Scientist: The target is dephospho-CoA kinase: MRKIIGVAGTIGAGKDIVTKYIAEKYGYEVIIMGDLVRKVAKEEGLDESRESLVRVQKEKVEKFGKSYWGKMVVDLIEEKDWKKVVINGIRRVEDYLIPKNHFKEDKFVFLFVDADPKLRAERLIKRGREGDPKNWDEFLIQENWENENFDYDKLRKLYDYKIENNGTLEELYQKVDDFIKKFSLE

The starting minibinder is: SVEDVREDPDGTVTFRFREKDVDDPEFLRRLSRLMGKRAPQDMTATREGDIREVRARLADPRR

Folding the sequences together gives this model.
């Protein structure tokens, strides 16, 4: 019986930290949705620019249907025969529903990671990665675009558990440990 | 509301709006509709009094 954790979260909320902690402490394998998109872009001879990744993501859905990326996750888990896996970066309902329905006889738990918008903006500004917003106005435009183009509103109605990451790193780890215990995901 | 929106030939879009407009959810939705499915990137924001100006390159992988 597999243990599968789907992870979605708003930009800057800390879902990557949560995923890394789960993988390292509880021995979970990791699928990063963005890495699947980058892999497909590379296979098609495209660079890894934001433009190319958005194009690949959209073109595959248009050509093969909304289930394309979710099926790729299913196929990878089956091919590797992974028993404990975290799927990080779920942004569309189909990326959640397709694996959930395929693994319905397994334990599948959907985790949503969020934080106060001003904290998330501050974290992204401090991080300063290429493509990150440099101020509040840029954050608002980027977040609003993501809300209109991804399924976060729908995904917020589907999670099994929500973590609010408004405190310290140690408080975040405790909330993750509580989640793992609550759902018997050790 | 968005008072002055223009798109330059290089794909850069400039949004000019009042500081108060960002508290209006309908205004934010209108900004997103103007961008469509093209993701904003390489953004630069400037401020002149209560007027905000954001310039963004919109990603259009189909062109």
């Amino acid at each position: 019986m597999r243990k599968i954790i789907g992870v979605a979260g708003t930009i800057g909320a800390g879902k990557d930290i949560v995923t890394k902690y789960i993988a390292e402490k509880y021995g979970y394998e990791v699928i990063i949705m963005g890495d699947l998109v980058r892999k497909v872009a590379k296979e098609e001879g495209l660079d890894e620019s934001r433009e190319s990744l958005v194009r690949v993501q959209k073109e595959k859905v248009e050509k093969f249907g909304k289930s394309y990326w979710g099926k790729m996750v299913v196929d990878l888990i089956e091919e590797k025969d992974w028993k404990k896996v975290v799927i990080n970066g779920i942004r569309r309902v189909e990326d959640y529903l397709i694996p959930k329905n395929h693994f319905k006889e397994d334990k599948f738990v959907f985790l949503f990671v969020d934080a106060d918008p001003k904290l998330r903006a501050e974290r992204l500004i401090k991080r300063g990665r290429e493509g990150d917003p440099k101020n509040w106005d840029e954050f608002l435009i980027q977040e609003n675009w993501e809300n209109e183009n991804f399924d976060y509103d729908k995904l917020r109605k589907l999670y099994d558990y929500k973590i609010e990451n408004n405190g310290t790193l140690e408080e975040l780890y405790q909330k993750v440990d509580d989640f793992i215990k609550k759902f018997s995901l050790e | 509301s968005v008072e002055d929106v223009r798109e330059d030939p290089d794909g850069t879009v400039t949004f000019r709006f009042r500081e108060k407009d960002v508290d209006d959810p309908e205004f934010l939705r209108r900004l997103s509709r103007l961008m469509g499915k093209r993701a904003p990137q390489d953004m630069t924001a400037t401020r002149e009094g209560d007027i905000r100006e954001v310039r963004a390159r919109l990603a259009d992988p189909r062109r």

Colleague: All the structures and binding outcomes here are computer predictions, not measurements.

Scientist: What does swapping the binder's arginine 52 to serine do? The arginine forms a salt bridge with the target's Asp137.

Colleague: It is predicted to be tolerated, with no real gain, so we keep the starting design. Ser52 hydrogen-bonds to Asp137, which may compensate for the lost charge pair.

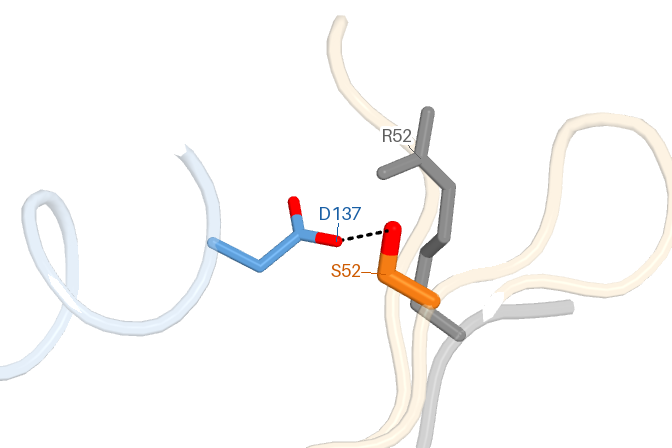
Arginine 52 to serine beside Asp137, with the old side chain gray, the new one orange and target residues blue. Only one of the repeated predictions is pictured each time, with dashes for its possible hydrogen bonds; the text goes by what most predictions agree on, which may be fewer bonds.

Scientist: What about alanine 45 to valine with proline 61 to glutamate? Ala45 makes a backbone hydrogen bond to the target's Glu138, and Pro61 rests against its Arg55.

Colleague: That mutant is less likely to bind, by the model. It has no reliable placement on the target, and either swap could be responsible.

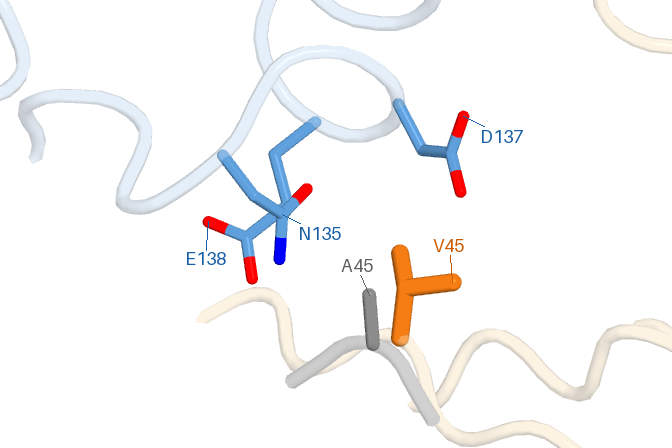
Alanine 45 to valine, with the target's Asn135, Asp137 and Glu138.

Scientist: And valine 22 to alanine with glutamine 41 to methionine, both in loops? Val22 touches the target's Leu140, while Gln41 grazes its Arg50 and Glu51.

Colleague: The pair is expected to enhance affinity and becomes the best design so far. Ala22 hardly reaches Leu140, but the binder's Phe17 now does, and Met41 settles against Arg50 and Glu51. Methionine may suit the nonpolar stems of those charged residues, though neither swap can take sole credit.

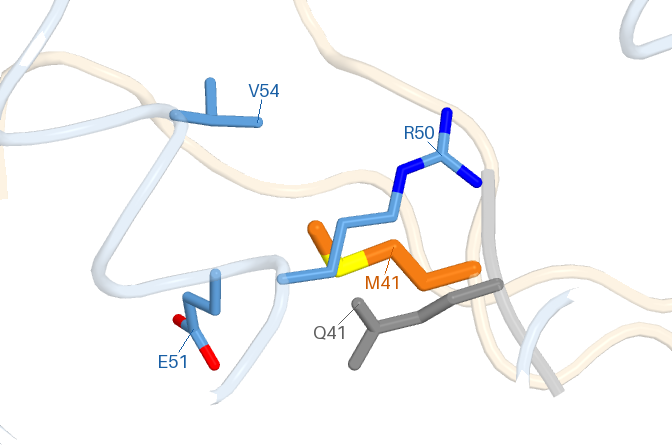
Glutamine 41 to methionine, with the target's Arg50, Glu51 and Val54.

Scientist: From there, what of lysine 37 to arginine with alanine 45 to valine? Lys37 brushes the target's Lys58, Trp145 and Asn149; Ala45 lies against its Glu138, with that backbone bond.

Colleague: This is computed to be unfavorable. Arg37 gains a backbone bond to Trp145 but brings its positive charge near Lys58, while Val45 trades Glu138 for the target's Asp137. Either change might cost something.

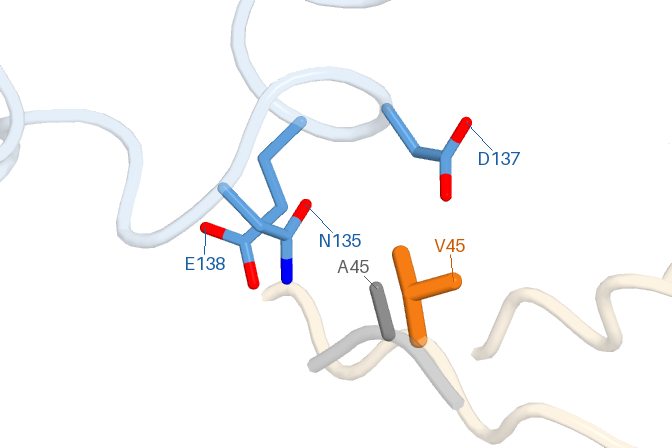
Alanine 45 to valine near the target's Asn135, Asp137 and Glu138.

Scientist: And alanine 45 to valine alone, at that same Glu138 contact?

Colleague: By itself it is predicted to be harmful. Val45 again shifts to Asp137 and loses the backbone bond, and the binder's Phe17 leaves the target's Leu140. The branched side chain probably keeps this strand from lying close.

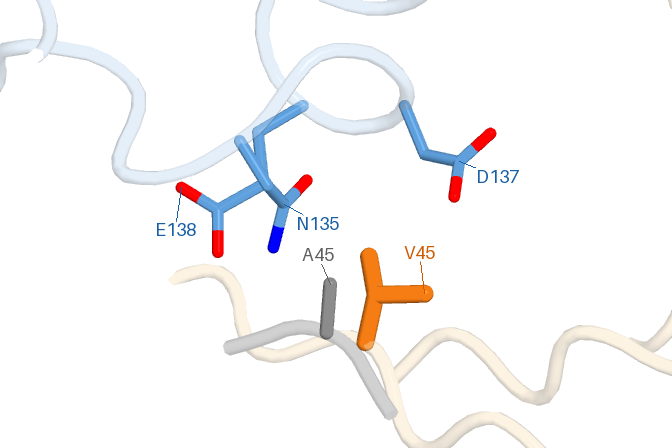
Alanine 45 to valine, shown with the target's Asn135, Asp137 and Glu138.

Scientist: How does leucine 31 to isoleucine fare? The leucine, in the binder's helix, touches the target's Ile141.

Colleague: It is predicted to be harmless but no improvement, so leucine stays. Ile31 leans on the target's Asn144 instead, apparently an even trade.

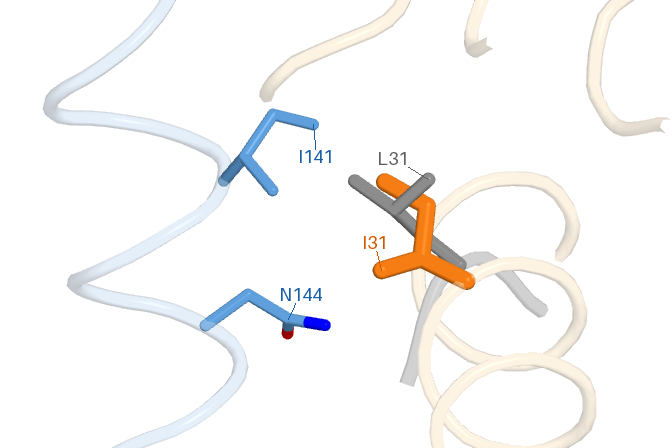
Leucine 31 to isoleucine, with the target's Ile141 and Asn144.

Scientist: What about alanine 22 to serine with arginine 62 to glutamate? Ala22 skims the target's Leu140, and Arg62 has no lasting partner.

Colleague: Together they are computed to be neutral, and neither is kept. Ser22 only brushes the target's Trp136 and Leu140. The binder's new Glu62 sits near the target's own Glu62, but any repulsion seems to matter little overall.

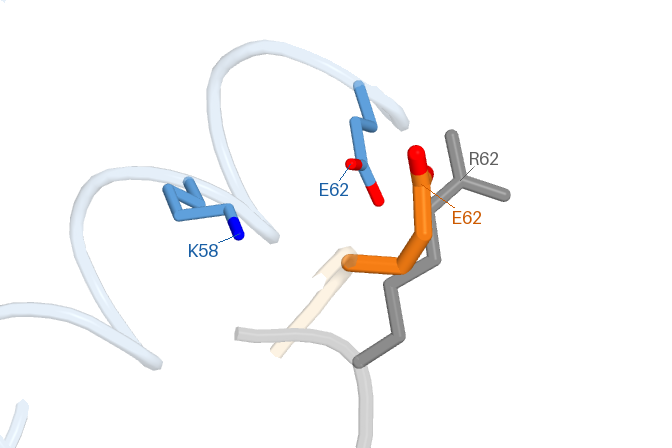
Arginine 62 to glutamate, with the target's Lys58 and Glu62.

Scientist: And alanine 39 to glycine? That loop alanine rests on the target's Trp145.

Colleague: That is expected to reduce affinity sharply, and the binder's position becomes uncertain. Glycine removes the methyl group against the ring and probably loosens the loop too.

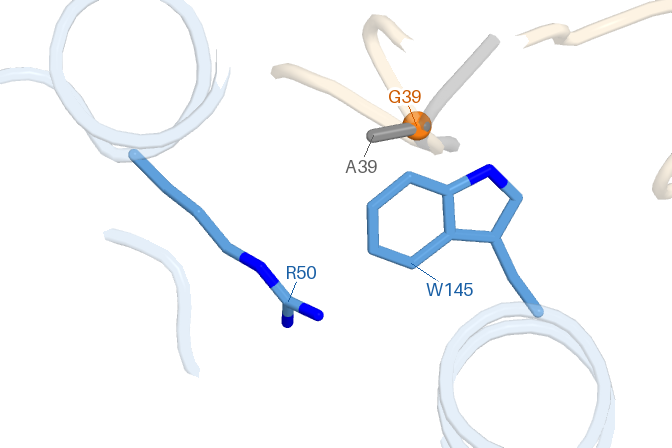
Alanine 39 to glycine, with the target's Arg50 and Trp145.

Scientist: What does leucine 31 to glutamine do to the spot beside the target's Ile141?

Colleague: It is predicted to be advantageous, giving a new best design so far. Gln31 hydrogen-bonds to the target's Asn144. That amide pairing, which neither leucine nor isoleucine can offer, seems to outweigh lost contacts with the target's Leu140 and Glu138.

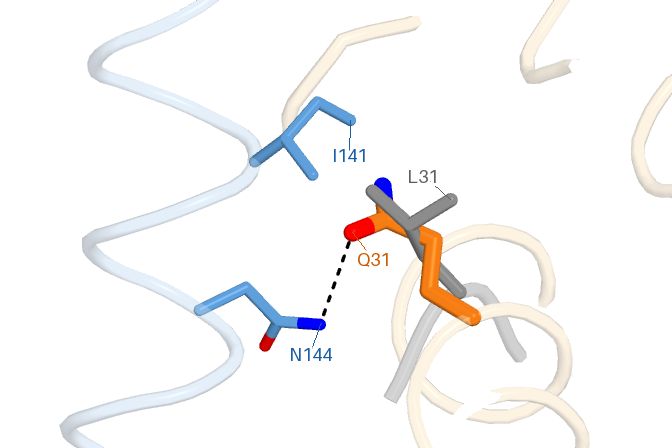
Leucine 31 to glutamine, with the target's Ile141 and Asn144.

Scientist: With Gln31 in place, what about alanine 39 to proline, against the target's Trp145?

Colleague: The model finds this mutant more likely to bind, making it the best design so far. Pro39 touches the target's Arg50 and Val54 as well as Trp145, and the binder's Ala59 and Pro61 gain contacts on the Arg50 helix. Proline likely adds nonpolar surface and stiffens the loop, the reverse of glycine.

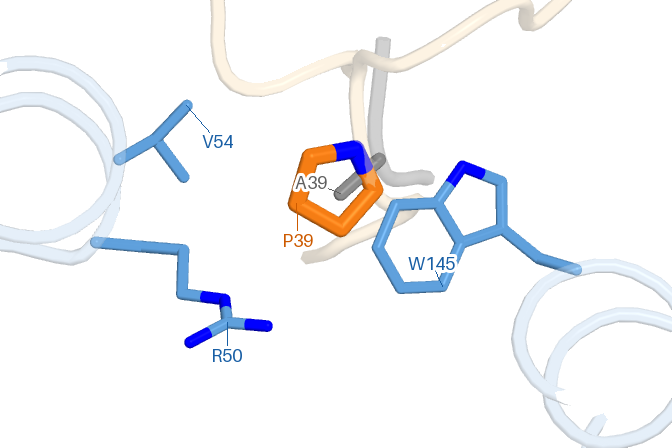
Alanine 39 to proline, with the target's Arg50, Val54 and Trp145.

Scientist: And methionine 35 to proline, in the helix? The methionine lies across the target's Ile141 and Trp145.

Colleague: That is predicted to be severely damaging. Pro35 makes no stable contact, and the binder's Leu28 and Ser32 lose their hydrogen bonds to the target's Asn144. Proline presumably both uncovers the hydrophobic patch and distorts the helix.

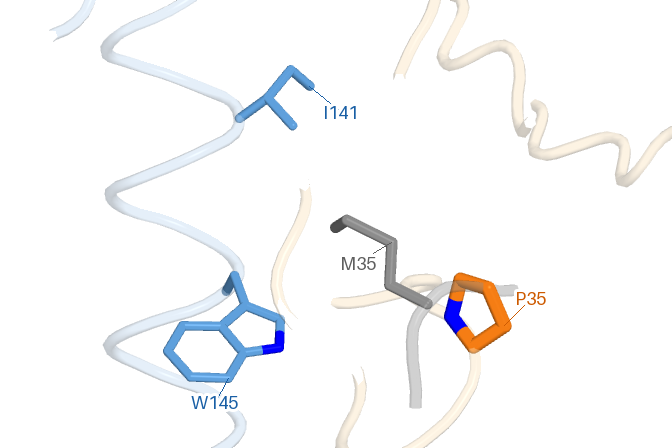
Methionine 35 to proline, with the target's Ile141 and Trp145.

Scientist: What of serine 32 to asparagine with glutamate 48 to aspartate? Ser32 hydrogen-bonds to the target's Asn144 and touches its Glu148; Glu48 has no regular contact.

Colleague: The combination is computed to be unfavorable. Asn32 bonds to Glu148 instead, the binder's Leu28 loses its backbone bond to Asn144, and Asp48 finds no partner. A weaker hold on Asn144 is a plausible cause, but the swaps aren't separated.

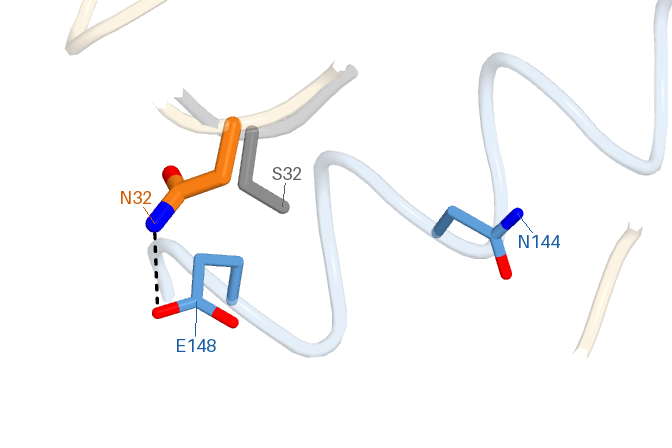
Serine 32 to asparagine, with the target's Asn144 and Glu148.

Scientist: How about lysine 37 to asparagine? The lysine now grazes the target's Val54, Trp145 and Asn149.

Colleague: Predicted affinity is about unchanged, so lysine stays. Asn37 also makes only glancing contacts, suggesting this side chain contributes little. The binder's Ser32 loses its bond to the target's Asn144 without evident cost.

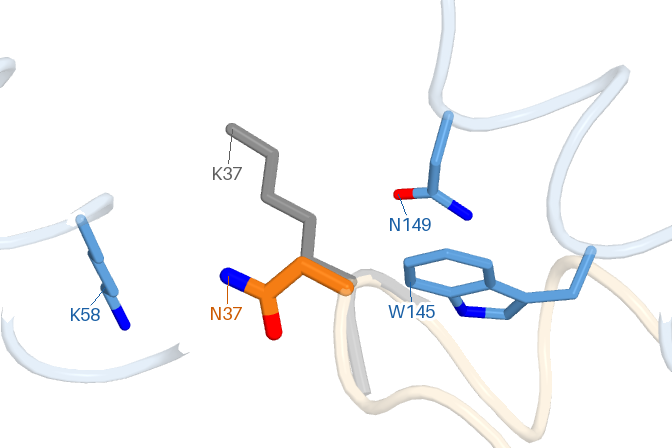
Lysine 37 to asparagine, with the target's Lys58, Trp145 and Asn149.

Scientist: And glycine 36 to serine? The glycine makes backbone hydrogen bonds to the target's Trp145 and Asn149.

Colleague: It is expected to reduce affinity. Ser36 keeps those bonds, and although the binder's Ser32 lets go of the target's Asn144, that also happens harmlessly with Asn37. So the contacts don't explain it; perhaps this turn needs glycine's backbone freedom.

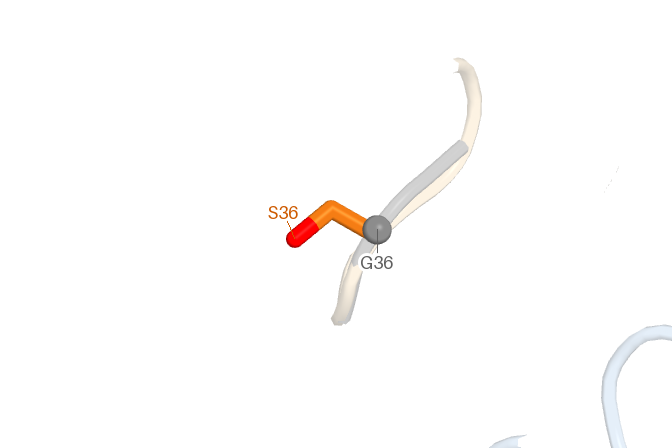
Glycine 36 to serine, with no target residue close enough to draw.

Scientist: What about methionine 41 to lysine, where methionine rests against the target's Arg50?

Colleague: The model makes that much less likely to bind. Lys41 forms a salt bridge with the target's Glu51 but leaves Arg50, and the binder's Ala59 and Pro61 lose contacts on that helix. The charge pair appears a poor substitute for nonpolar contact.

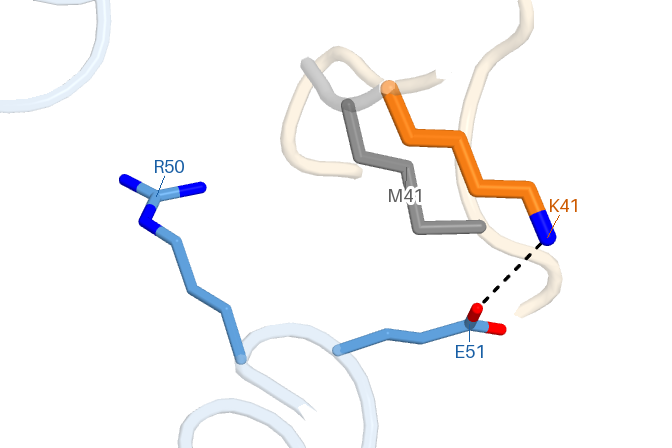
Methionine 41 to lysine, with the target's Arg50 and Glu51.

Scientist: And threonine 44 to glutamate with alanine 45 to serine? Thr44 brushes the target's Glu138, and Ala45 sits against it.

Colleague: They are predicted to be very harmful, leaving no trustworthy arrangement of the complex. Glu44 might be repelled by the target's acidic Asp137 and Glu138, but the serine could also contribute.

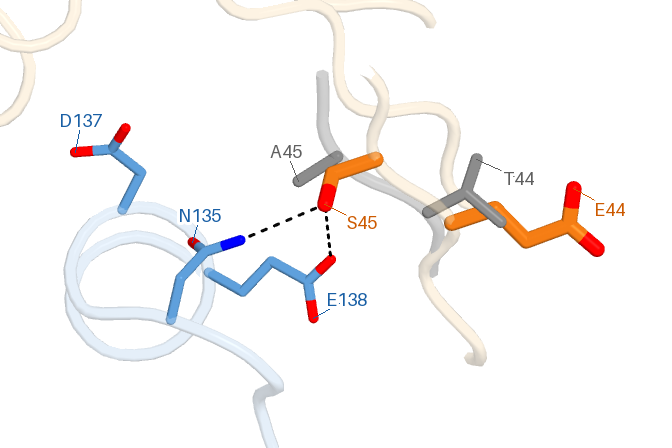
Threonine 44 to glutamate and alanine 45 to serine, with the target's Asn135, Asp137 and Glu138.

Scientist: What of alanine 22 to glutamine with alanine 45 to valine? Ala22 skims the target's Leu140, and Ala45 meets its Glu138.

Colleague: This is computed to be strongly unfavorable, again without a dependable placement. Val45 is suspect, given its earlier result alone, while Gln22's share is unknown.

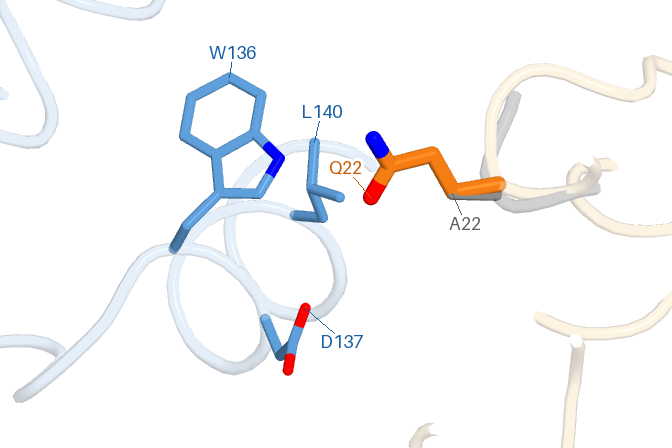
Alanine 22 to glutamine, laid onto the earlier design's pose, with the target's Trp136, Asp137 and Leu140.

Scientist: And proline 39 to alanine with methionine 41 to glutamine? Pro39 touches the target's Arg50, Val54 and Trp145, and Met41 its Arg50.

Colleague: Restoring those starting residues is expected to reduce affinity greatly. Ala39 retains only Trp145, and Gln41 just grazes Arg50 and Glu51. The loop seems to lose much of its grip on that helix, though the blame can't be divided.

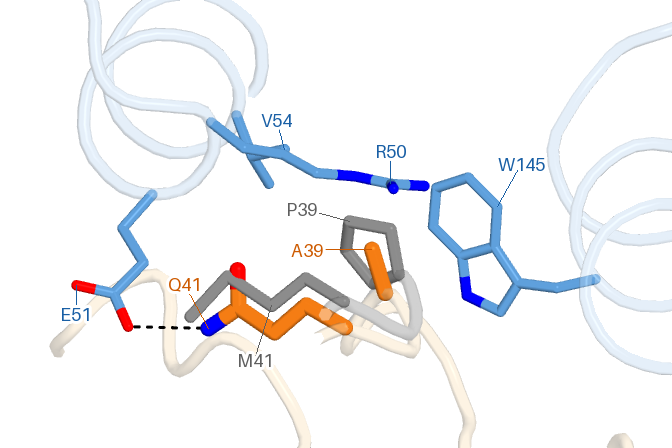
Proline 39 to alanine and methionine 41 to glutamine, with the target's Arg50, Glu51, Val54 and Trp145.

Scientist: Which design comes out best overall?

Colleague: The one carrying Ala22, Gln31, Pro39 and Met41. It is far more likely to bind than the start, by the model, and its predicted interface is confident: SVEDVREDPDGTVTFRFREKDADDPEFLRRQSRLMGKRPPMDMTATREGDIREVRARLADPRR

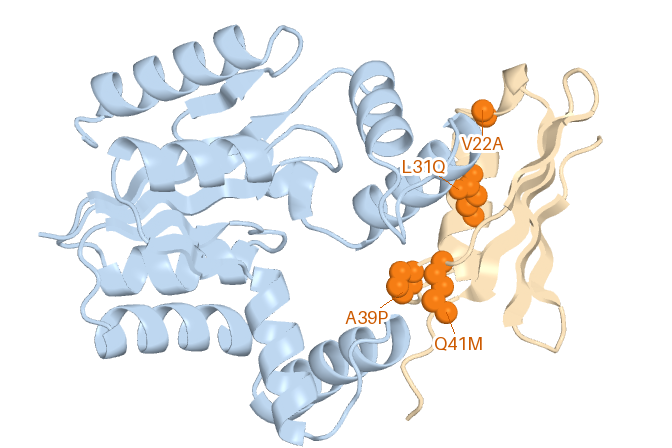
The final complex, with the target pale blue, the binder pale orange and side chains that differ from the start as orange spheres.

Scientist: So what does this target want from a binder?

Colleague: The predictions favor nonpolar cover for the target's Ile141 and Trp145, centered on the binder's Met35 and Pro40. They favor a rigid proline at binder position 39 and methionine at 41, reaching toward the target's Arg50. The target's Asn144 suits hydrogen-bonding partners, here Gln31 and Ser32. Binder positions 36 and 45 do best small, as glycine and alanine, while 37 and 52 accept asparagine and serine respectively.

The predictions argue against proline at binder position 35, serine at 36, glycine at 39, lysine at 41 and valine at 45. Close nonpolar fit and well-placed hydrogen bonds appear to count for more here than salt bridges.